Designing an antibody Fv against a Capnocytophaga canis DUF1573 protein

The target was a DUF1573 domain-containing protein from Capnocytophaga canis, possibly a single domain of it: MSYKYFLIFLFLLISCQEKKTKTGSVKQASRSVEYEVSEGVLEPKRNRIKIQNVKKGERLVQRFILSNTGTEMVRILGNDASCNCTEVLISKKEIQPTDTISVQMIIETSDKEVGNHNVNTVLTTNGKQKFYNLEIDFTVVTND

The starting antibody Fv had these heavy-chain and light-chain sequences: VH: EVQLVESGGGLVQPGGSLRLSCAASGFTFSDYAMHWVRQAPGKGLEWVAAIDLDDGLTYYADSVKGRFTISADTSKNTAYLQMNSLRAEDTAVYYCSRGSNPGGLDVWGQGTLVTVSS VL: DIQMTQSPSSLSASVGDRVTITCRASQDISYLLAWYQQKPGKAPKLLIYSIRIRQSGVPSRFSGSRSGTDFTLTISSLQPEDFATYYCQQDYDTEYTFGQGTKVEIK

Co-folded model of the target and the binder:
């Protein structure tokens, strides 16, 4: 539960414009839900974690904590991990003012070469800051 | 070796005070959260308090709010539980434990007994 | 407060049996659930966190699962060293509530 670093972000590029479509579910095909921009503000306790000496094939699990320090509820609209090796768990999708969420990244390292790696996930929200990048840097070593 | 060692338990009268210590070794103390968990004789586990050493924030069970204070001295790798206005129902073995980043209390001390009795 | 209700309170089983312990949360706690083992006179030991992820050194016969707000610890083939009391714990909110425990006895 201890995290120290905060980093800034990236951009809002694109695709998620405020455009009106009614798509949303994979099963329902082409339904999107458009959310109003929230005055809520997510503040990551840290947005980057560094781990040394990960043995190849070891499952790497790390948790990020984000707080809503704004005045309105913030909704998590989605997440996108940089690698198929990564599972992302998010503790809740609607974060009230003063509340927090946990975002857990579970990384399978069996296909990672020895050396340095970076894996990330980008959270998409309905806040004024729409995107949050959460990164793990890690070093894979051999088992000897 | 990662270790947590509690101390400071003993017999105290109702209304009294006691301070528990949890000495940590074998890991980077400030990277973790420290917890106190108690277990009354013959009963289950009850979470008491936590301090996140990253930001200094503290959390308490409703049963101890206003009476107990968790703190830490990172220069001594030691967490503390100051217990005031003690009651008979505070009688328990008190464990300190380490909260890890992915979750769970992954290291525990052996516990120290606190008995509140006249 | 999030209440964690374990069932059964105790059970007896033979070595080799499949043992299942259930913990029900009073509300949604997402994936934020851990399991602990405690033997008499000893401190608790973390077995599983985040529903299903085994702590290092925990035998593979221990597994965890979820259905809604019901969480299950399974011991696939009970061993003599598995005599203990098992606790679930949520860490979804700031109070880290434990269940009341399930005592496993060999019969």

Residues are numbered sequentially along each chain. All structures and outcomes here were computed, and none has been tested experimentally.

The site combined strands and loops. On the target's strands, the charged Arg59, Arg63 and Glu87 and the polar Gln62, Ser102 and Gln104 accompanied the hydrophobic Val61, Leu89, Ile90 and Ile106. Its loops supplied Lys45, Arg46, Ser91 and Lys92. At the outset, heavy-chain CDR-H2 met the target's Lys45, CDR-H3 lay along Val61 to Arg63, and the light-chain loops covered the rest. The starting Fv served as the current lead until a design outranked it.

The first design combined heavy-chain Ser30 to Asn and Gly99 to Tyr with light-chain Leu32 to Tyr and Tyr92 to Asn. It ranked far worse, and the model could not place it reliably on the target. Neither heavy-chain position had made a lasting contact. Light-chain Leu32 had grazed the target's Arg63, Ser91 and Ser102, while light-chain Tyr92 had rested against Lys92. Added bulk or the loss of that aromatic contact may have mattered, but the mutations were not separated.

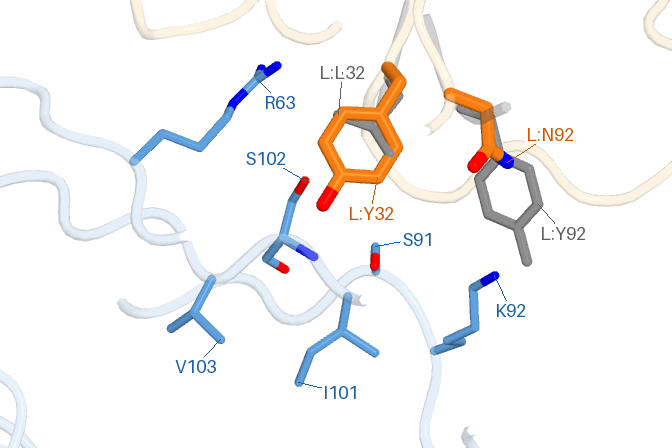
Light-chain Leu32 to Tyr and Tyr92 to Asn, laid onto the earlier pose near the target's Arg63, Ser91 and Lys92, with old side chains gray, new ones orange and target residues blue. In every panel, a dashed line is a polar contact in that particular model; some don't hold up in repeat predictions, and the text doesn't count them.

Heavy-chain Gly104 to Asp, tried alone, came out far behind in the prediction. This CDR-H3 glycine had no regular contact with the target, yet the mutant had no dependable binding orientation. Lost contacts cannot explain the result; in this sequence background, the aspartate may have disturbed the loop's shape.

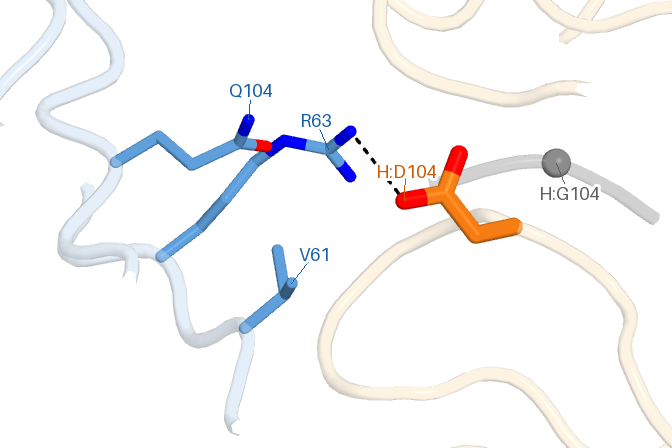
Heavy-chain Gly104 to Asp, with the target's Val61, Arg63 and Gln104.

Light-chain Tyr31 to Leu was predicted to impair binding severely. The CDR-L1 tyrosine had lain against the target's Leu89, Ile90, Ser91 and Gln104 and hydrogen-bonded to the backbone of Ser102 and Gln104. With leucine, no convincing complex emerged. A shorter, branched side chain probably could not cover the surface that the flat ring had covered.

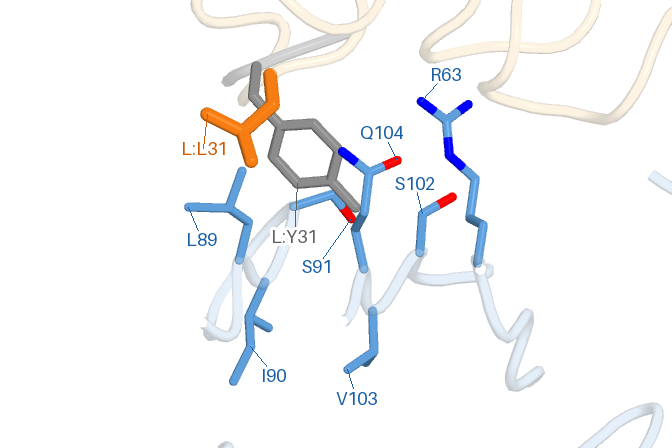
Light-chain Tyr31 to Leu, laid onto the earlier pose beside the target's Leu89, Ile90, Ser91 and Gln104.

The next design joined heavy-chain Asp55 to Leu, Asn101 to Gly and Pro102 to Asp with light-chain Tyr31 to Phe. Computed binding fell sharply, and the Fv's position became uncertain. Heavy-chain Asp55 had formed a salt bridge with the target's Lys45. Heavy-chain Asn101 and Pro102 had fitted against the target's Val61 to Arg63 stretch, both hydrogen-bonding to Arg63. With these and the light-chain ring all altered together, no single cause could be assigned.

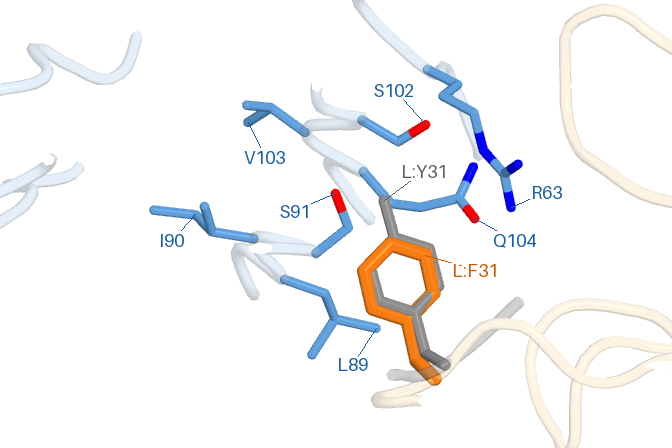
Light-chain Tyr31 to Phe, with the target's Leu89, Ile90, Ser91 and Gln104.

Heavy-chain Asp52 to Arg, Leu53 to Ile and Gly103 to Asp, together with light-chain Ile53 to Met, also ranked far worse and gave no trustworthy placement. Heavy-chain Asp52 had paired with the target's Lys45, so arginine plausibly turned attraction into repulsion. Light-chain Ile53 had covered the target's Val61 and Ile106, and its replacement could also have contributed. The other mutated residues had made little or no contact.

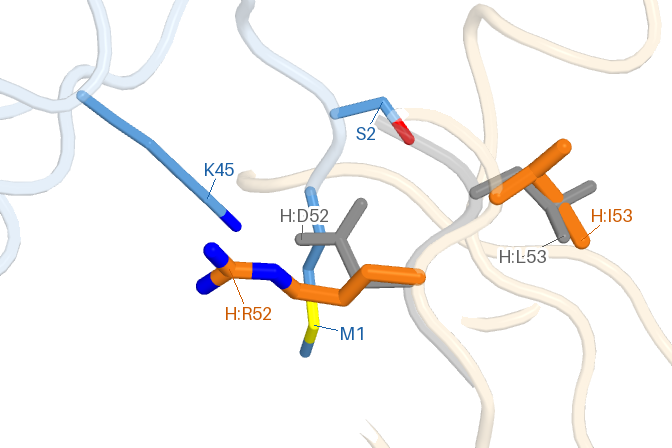
Heavy-chain Asp52 to Arg and Leu53 to Ile, laid onto the earlier pose, with the target's Met1, Ser2 and Lys45.

Light-chain Tyr31 to Phe, now on its own, was expected to enhance affinity and became the current lead. Phenylalanine gave up the backbone hydrogen bonds but kept the packing against the target's Leu89, Ile90, Ser91 and Gln104, extending it to Ser102. Light-chain framework residue Tyr49 also gained contact with the target's Val61. Set beside the leucine result, this suggested that the ring mattered and the hydroxyl was dispensable. A buried hydroxyl must give up its bonds to water, and its new bonds do not always repay that cost.

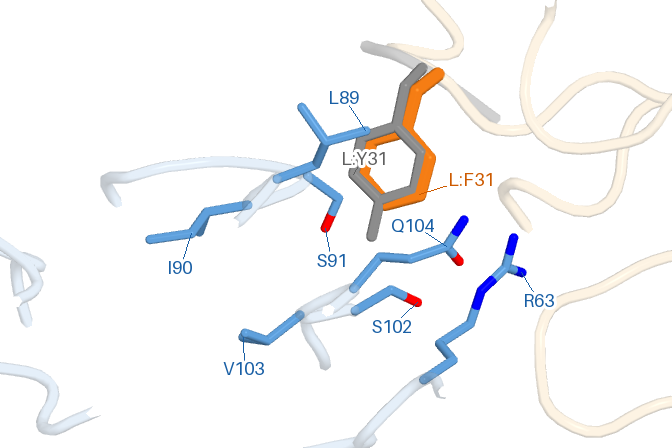
Light-chain Tyr31 to Phe, with the target's Leu89, Ile90, Ser91, Ser102 and Gln104.

Heavy-chain Asp54 to Glu left computed binding essentially unchanged and was not kept. Either acid in this CDR-H2 position formed a salt bridge with the target's Arg46, so the extra length apparently offered nothing. Elsewhere, light-chain Tyr49 lost its contact with the target's Val61.

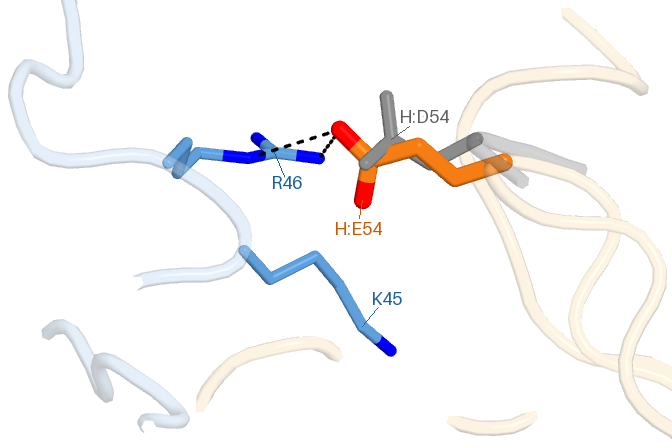
Heavy-chain Asp54 to Glu, with the target's Lys45 and Arg46.

A design carrying heavy-chain Asp52 to Tyr and light-chain Ser30 to Thr, Leu32 to Phe and Ile53 to Val came out far behind in the prediction. No reliable complex was available to inspect. The mutations removed an acid facing the target's Lys45, altered a hydrogen-bond partner of Ser91, enlarged a residue near Arg63 and shortened the side chain over Val61 and Ile106. Any of these could have been costly.

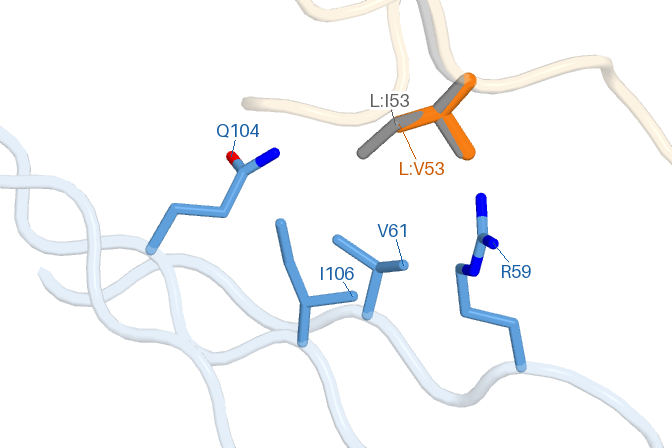
Light-chain Ile53 to Val, laid onto the earlier pose near the target's Arg59, Val61 and Ile106.

Heavy-chain Leu57 to Asp and Gly99 to Ala, combined with light-chain Ile53 to Leu and Glu95 to Thr, were predicted to improve binding. All four passed into the current lead. Light-chain Leu53, in CDR-L2, retained the contacts with the target's Val61 and Ile106 and additionally reached Arg59. Leucine branches farther from the backbone than isoleucine, which may have suited this patch. The other positions made no persistent contact before or after, but indirect effects were possible, so leucine could not take sole credit.

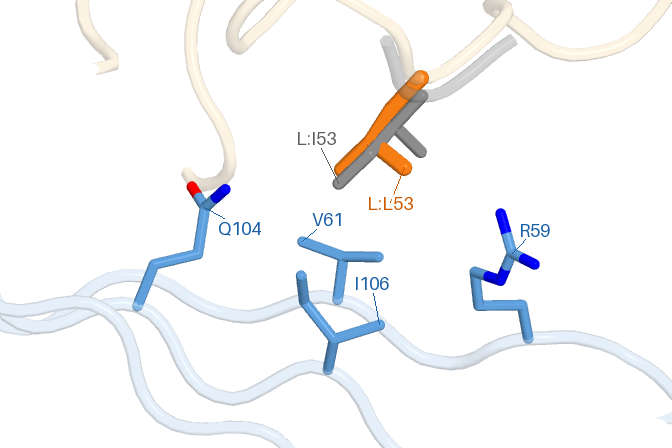
Light-chain Ile53 to Leu, with the target's Arg59, Val61 and Ile106.

With heavy-chain Asp31 to Trp, Asn101 to Ser, Pro102 to Phe and Gly103 to Gln, computed binding dropped steeply. Heavy-chain Ser101 still touched the target's Gln62 but lacked asparagine's packing and hydrogen bond at Arg63. Heavy-chain Phe102 kept a backbone hydrogen bond to Arg63 but lost proline's contact with Val61. The new tryptophan and glutamine found no partners, while light-chain Phe31 left the target's Ser102 and light-chain Leu53 left Val61. The rewritten CDR-H3 seemed to fit the strand less closely.

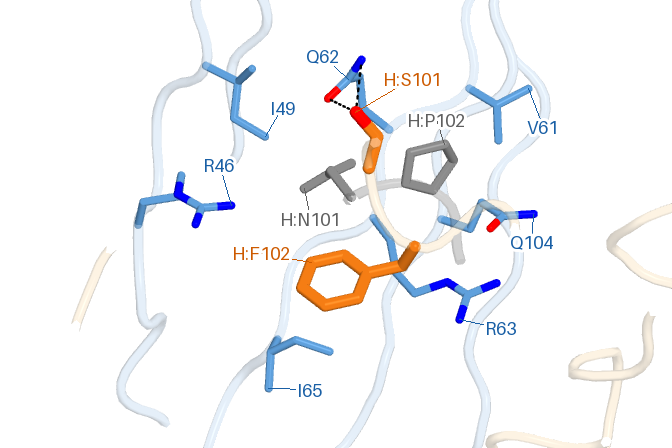
Heavy-chain Asn101 to Ser and Pro102 to Phe, with the target's Val61, Gln62, Arg63 and Ile65.

Heavy-chain Ser100 to Lys ranked about level with the current lead and was set aside. Neither side chain engaged the target consistently. Heavy-chain Pro102 gained contact with the target's Gln62, and light-chain Leu32 with Arg63. These gains were perhaps offset as light-chain Phe31 lost Ser102 and light-chain Leu53 lost Arg59 and Ile106.

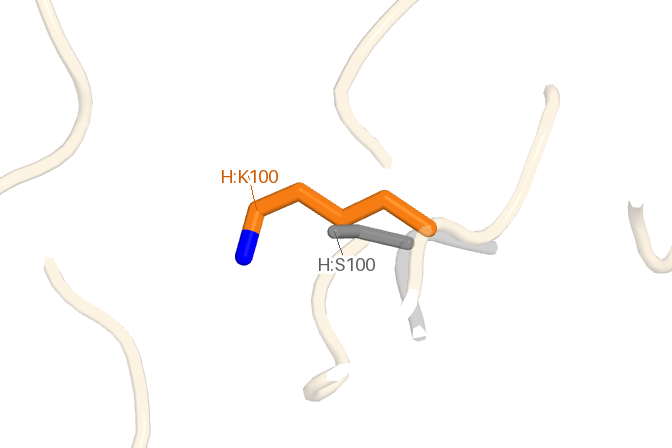
Heavy-chain Ser100 to Lys, with no target residue near enough to be drawn.

Heavy-chain Asp55 to Leu and Asn101 to Gly, with light-chain Ser30 to Ala and Leu53 back to Ile, were expected to reduce affinity greatly. Heavy-chain Leu55 could lean against the target's Lys45 but could not form a salt bridge. Heavy-chain Gly101 only brushed Arg63, losing the backbone hydrogen bond and the contact with Gln62. Light-chain Ala30 still met the target's Ser91, whereas light-chain Ile53 no longer reached Arg59. A new backbone hydrogen bond from heavy-chain Pro102 to the target's Gln104 apparently could not compensate.

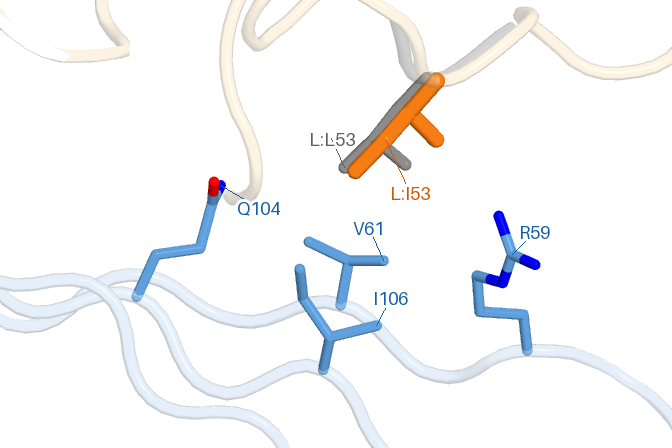
Light-chain Leu53 to Ile, with the target's Arg59, Val61 and Ile106.

Another design paired heavy-chain Asn101 to Gly with light-chain Ser30 to Ala, Leu32 to Phe and Arg52 to Tyr. It ranked far worse, with no settled position on the target. Light-chain Arg52 had sat close to the like-charged Arg59 of the target but had also formed a salt bridge with Glu87, and tyrosine could do neither. The asparagine's hold on the target's Arg63 was removed too, and the residues beside Ser91 and Ser102 changed, leaving the cause unresolved.

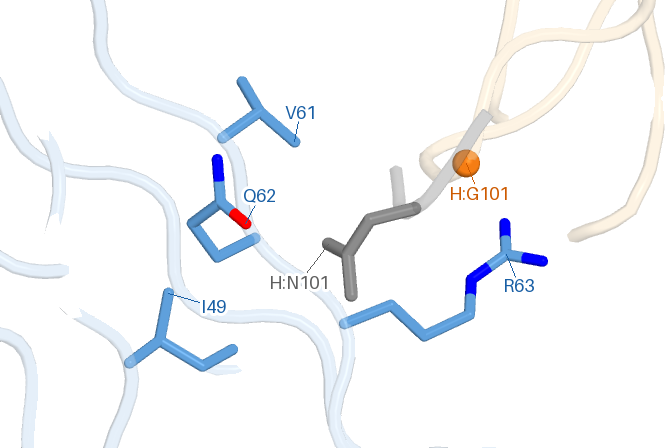
Heavy-chain Asn101 to Gly, with the target's Val61, Gln62 and Arg63.

Heavy-chain Ala33 to Tyr, Ser100 to Lys and Gly104 to Asp, plus light-chain Thr94 to Ser, came out ahead in the prediction and together formed the current lead. Where glycine had made no contact, heavy-chain Asp104 formed a salt bridge with the target's Arg63. Heavy-chain Tyr33 lightly met the target's Lys45 and Arg46, heavy-chain Lys100 skimmed Gln62, and light-chain Ser94 stayed clear. Heavy-chain Asp52 and Asp55 gained salt bridges to Arg46, and heavy-chain Asp54 settled against it. Meanwhile, heavy-chain Pro102 lost its Val61 contact and Arg63 hydrogen bond, and light-chain Phe31 lost Ser102. The same Gly104 mutation had fared very poorly in the starting Fv, so its effect probably depended on the surrounding residues, although no design showed which.

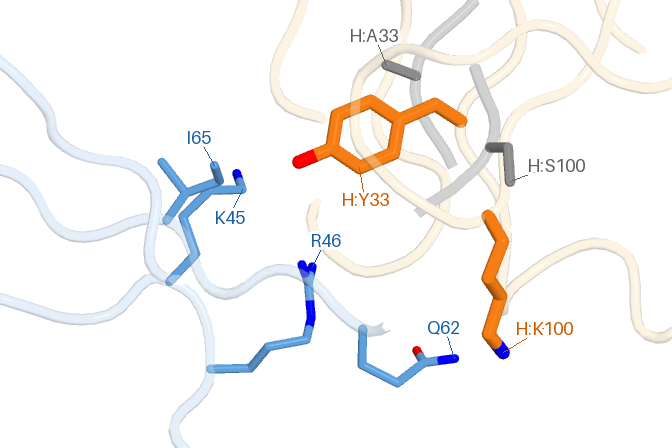
Heavy-chain Ala33 to Tyr and Ser100 to Lys, with the target's Lys45, Arg46, Gln62 and Ile65.

Heavy-chain Asp54 to Val raised computed binding and was carried into the current lead. Valine gave up the salt bridge with the target's Arg46 but remained packed against that residue. Since heavy-chain Asp52 and Asp55 already paired with Arg46, another acid may have been redundant and added repulsion within the loop. That reading also fitted the earlier lack of benefit from glutamate.

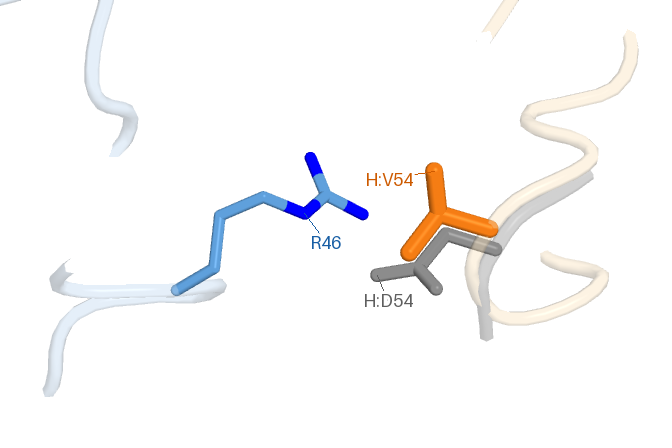
Heavy-chain Asp54 to Val, with the target's Arg46.

Heavy-chain Asp57 to Tyr was predicted to impair binding markedly and was discarded. Although it had made no contact when introduced, this aspartate now formed a salt bridge with the target's Lys45, and tyrosine found no stable partner. Heavy-chain Asp55 also lost its bridge to Arg46, and heavy-chain Asn101 lost its Gln62 contact and its hydrogen bond to the Val61 backbone. Light-chain Ser50 gained a hydrogen bond to the target's Arg63 and light-chain Leu53 regained Val61, but this seemed insufficient to replace the charge pairing.

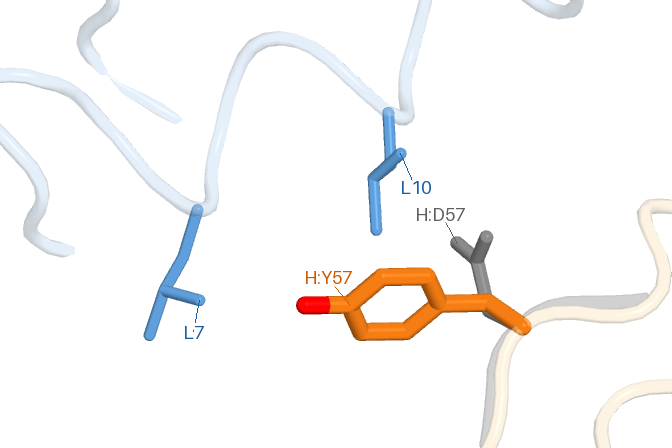
Heavy-chain Asp57 to Tyr, with the old binder laid onto the new pose and the target's Leu7 and Leu10 drawn.

The best design overall was the one completed by heavy-chain Asp54 to Val: VH: EVQLVESGGGLVQPGGSLRLSCAASGFTFSDYYMHWVRQAPGKGLEWVAAIDLVDGDTYYADSVKGRFTISADTSKNTAYLQMNSLRAEDTAVYYCSRAKNPGDLDVWGQGTLVTVSS VL: DIQMTQSPSSLSASVGDRVTITCRASQDISFLLAWYQQKPGKAPKLLIYSIRLRQSGVPSRFSGSRSGTDFTLTISSLQPEDFATYYCQQDYDSTYTFGQGTKVEIK

It ranked far better than the starting Fv, and its interface was predicted with confidence. It carried heavy-chain Tyr33, Val54, Asp57, Ala99, Lys100 and Asp104, and light-chain Phe31, Leu53, Ser94 and Thr95.

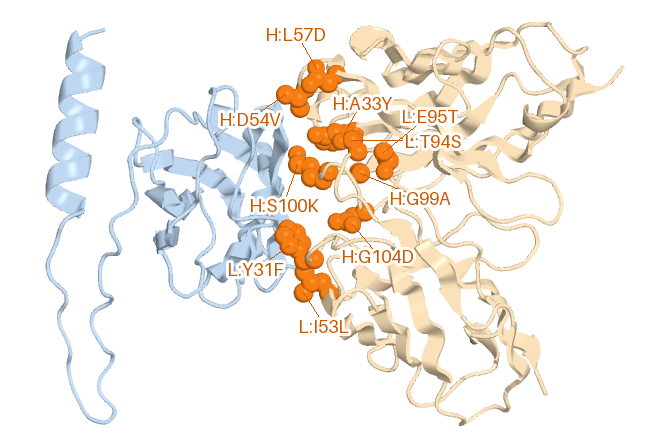
The whole final complex, with the target pale blue, the binder pale orange and side chains that differ from the start as orange spheres.

Against this target, the predictions favor acids at heavy-chain positions 52, 55 and 57 to meet the target's Lys45 and Arg46 loop, with a small hydrophobic residue at position 54 against Arg46. Along the central strand, they favor heavy-chain Asn101 bonding to the target's Val61 and Arg63 backbone, and heavy-chain Pro102 against Arg63 and Ile65. The charge of Arg63 is met by light-chain Asp91 and, in a suitable background, heavy-chain Asp104.

On the light chain, the predictions favor an aromatic ring at position 31, preferably phenylalanine, over the target's Leu89, Ile90, Ser91 and Gln104. The best design supported it with light-chain Leu32 against the target's Arg63 and Ser102, Tyr49 against Val61, Ser50 bonded to Gln104, Arg52 paired with Glu87, Leu53 against Arg59 and Tyr92 against Lys92.

The clearest mutations to avoid are leucine at light-chain position 31 and tyrosine in place of heavy-chain Asp57. The predictions also disfavor replacing heavy-chain Asp52, Asp55, Asn101 or Pro102, or putting an aromatic ring at light-chain position 32, although those mutations were only tried in combination with others.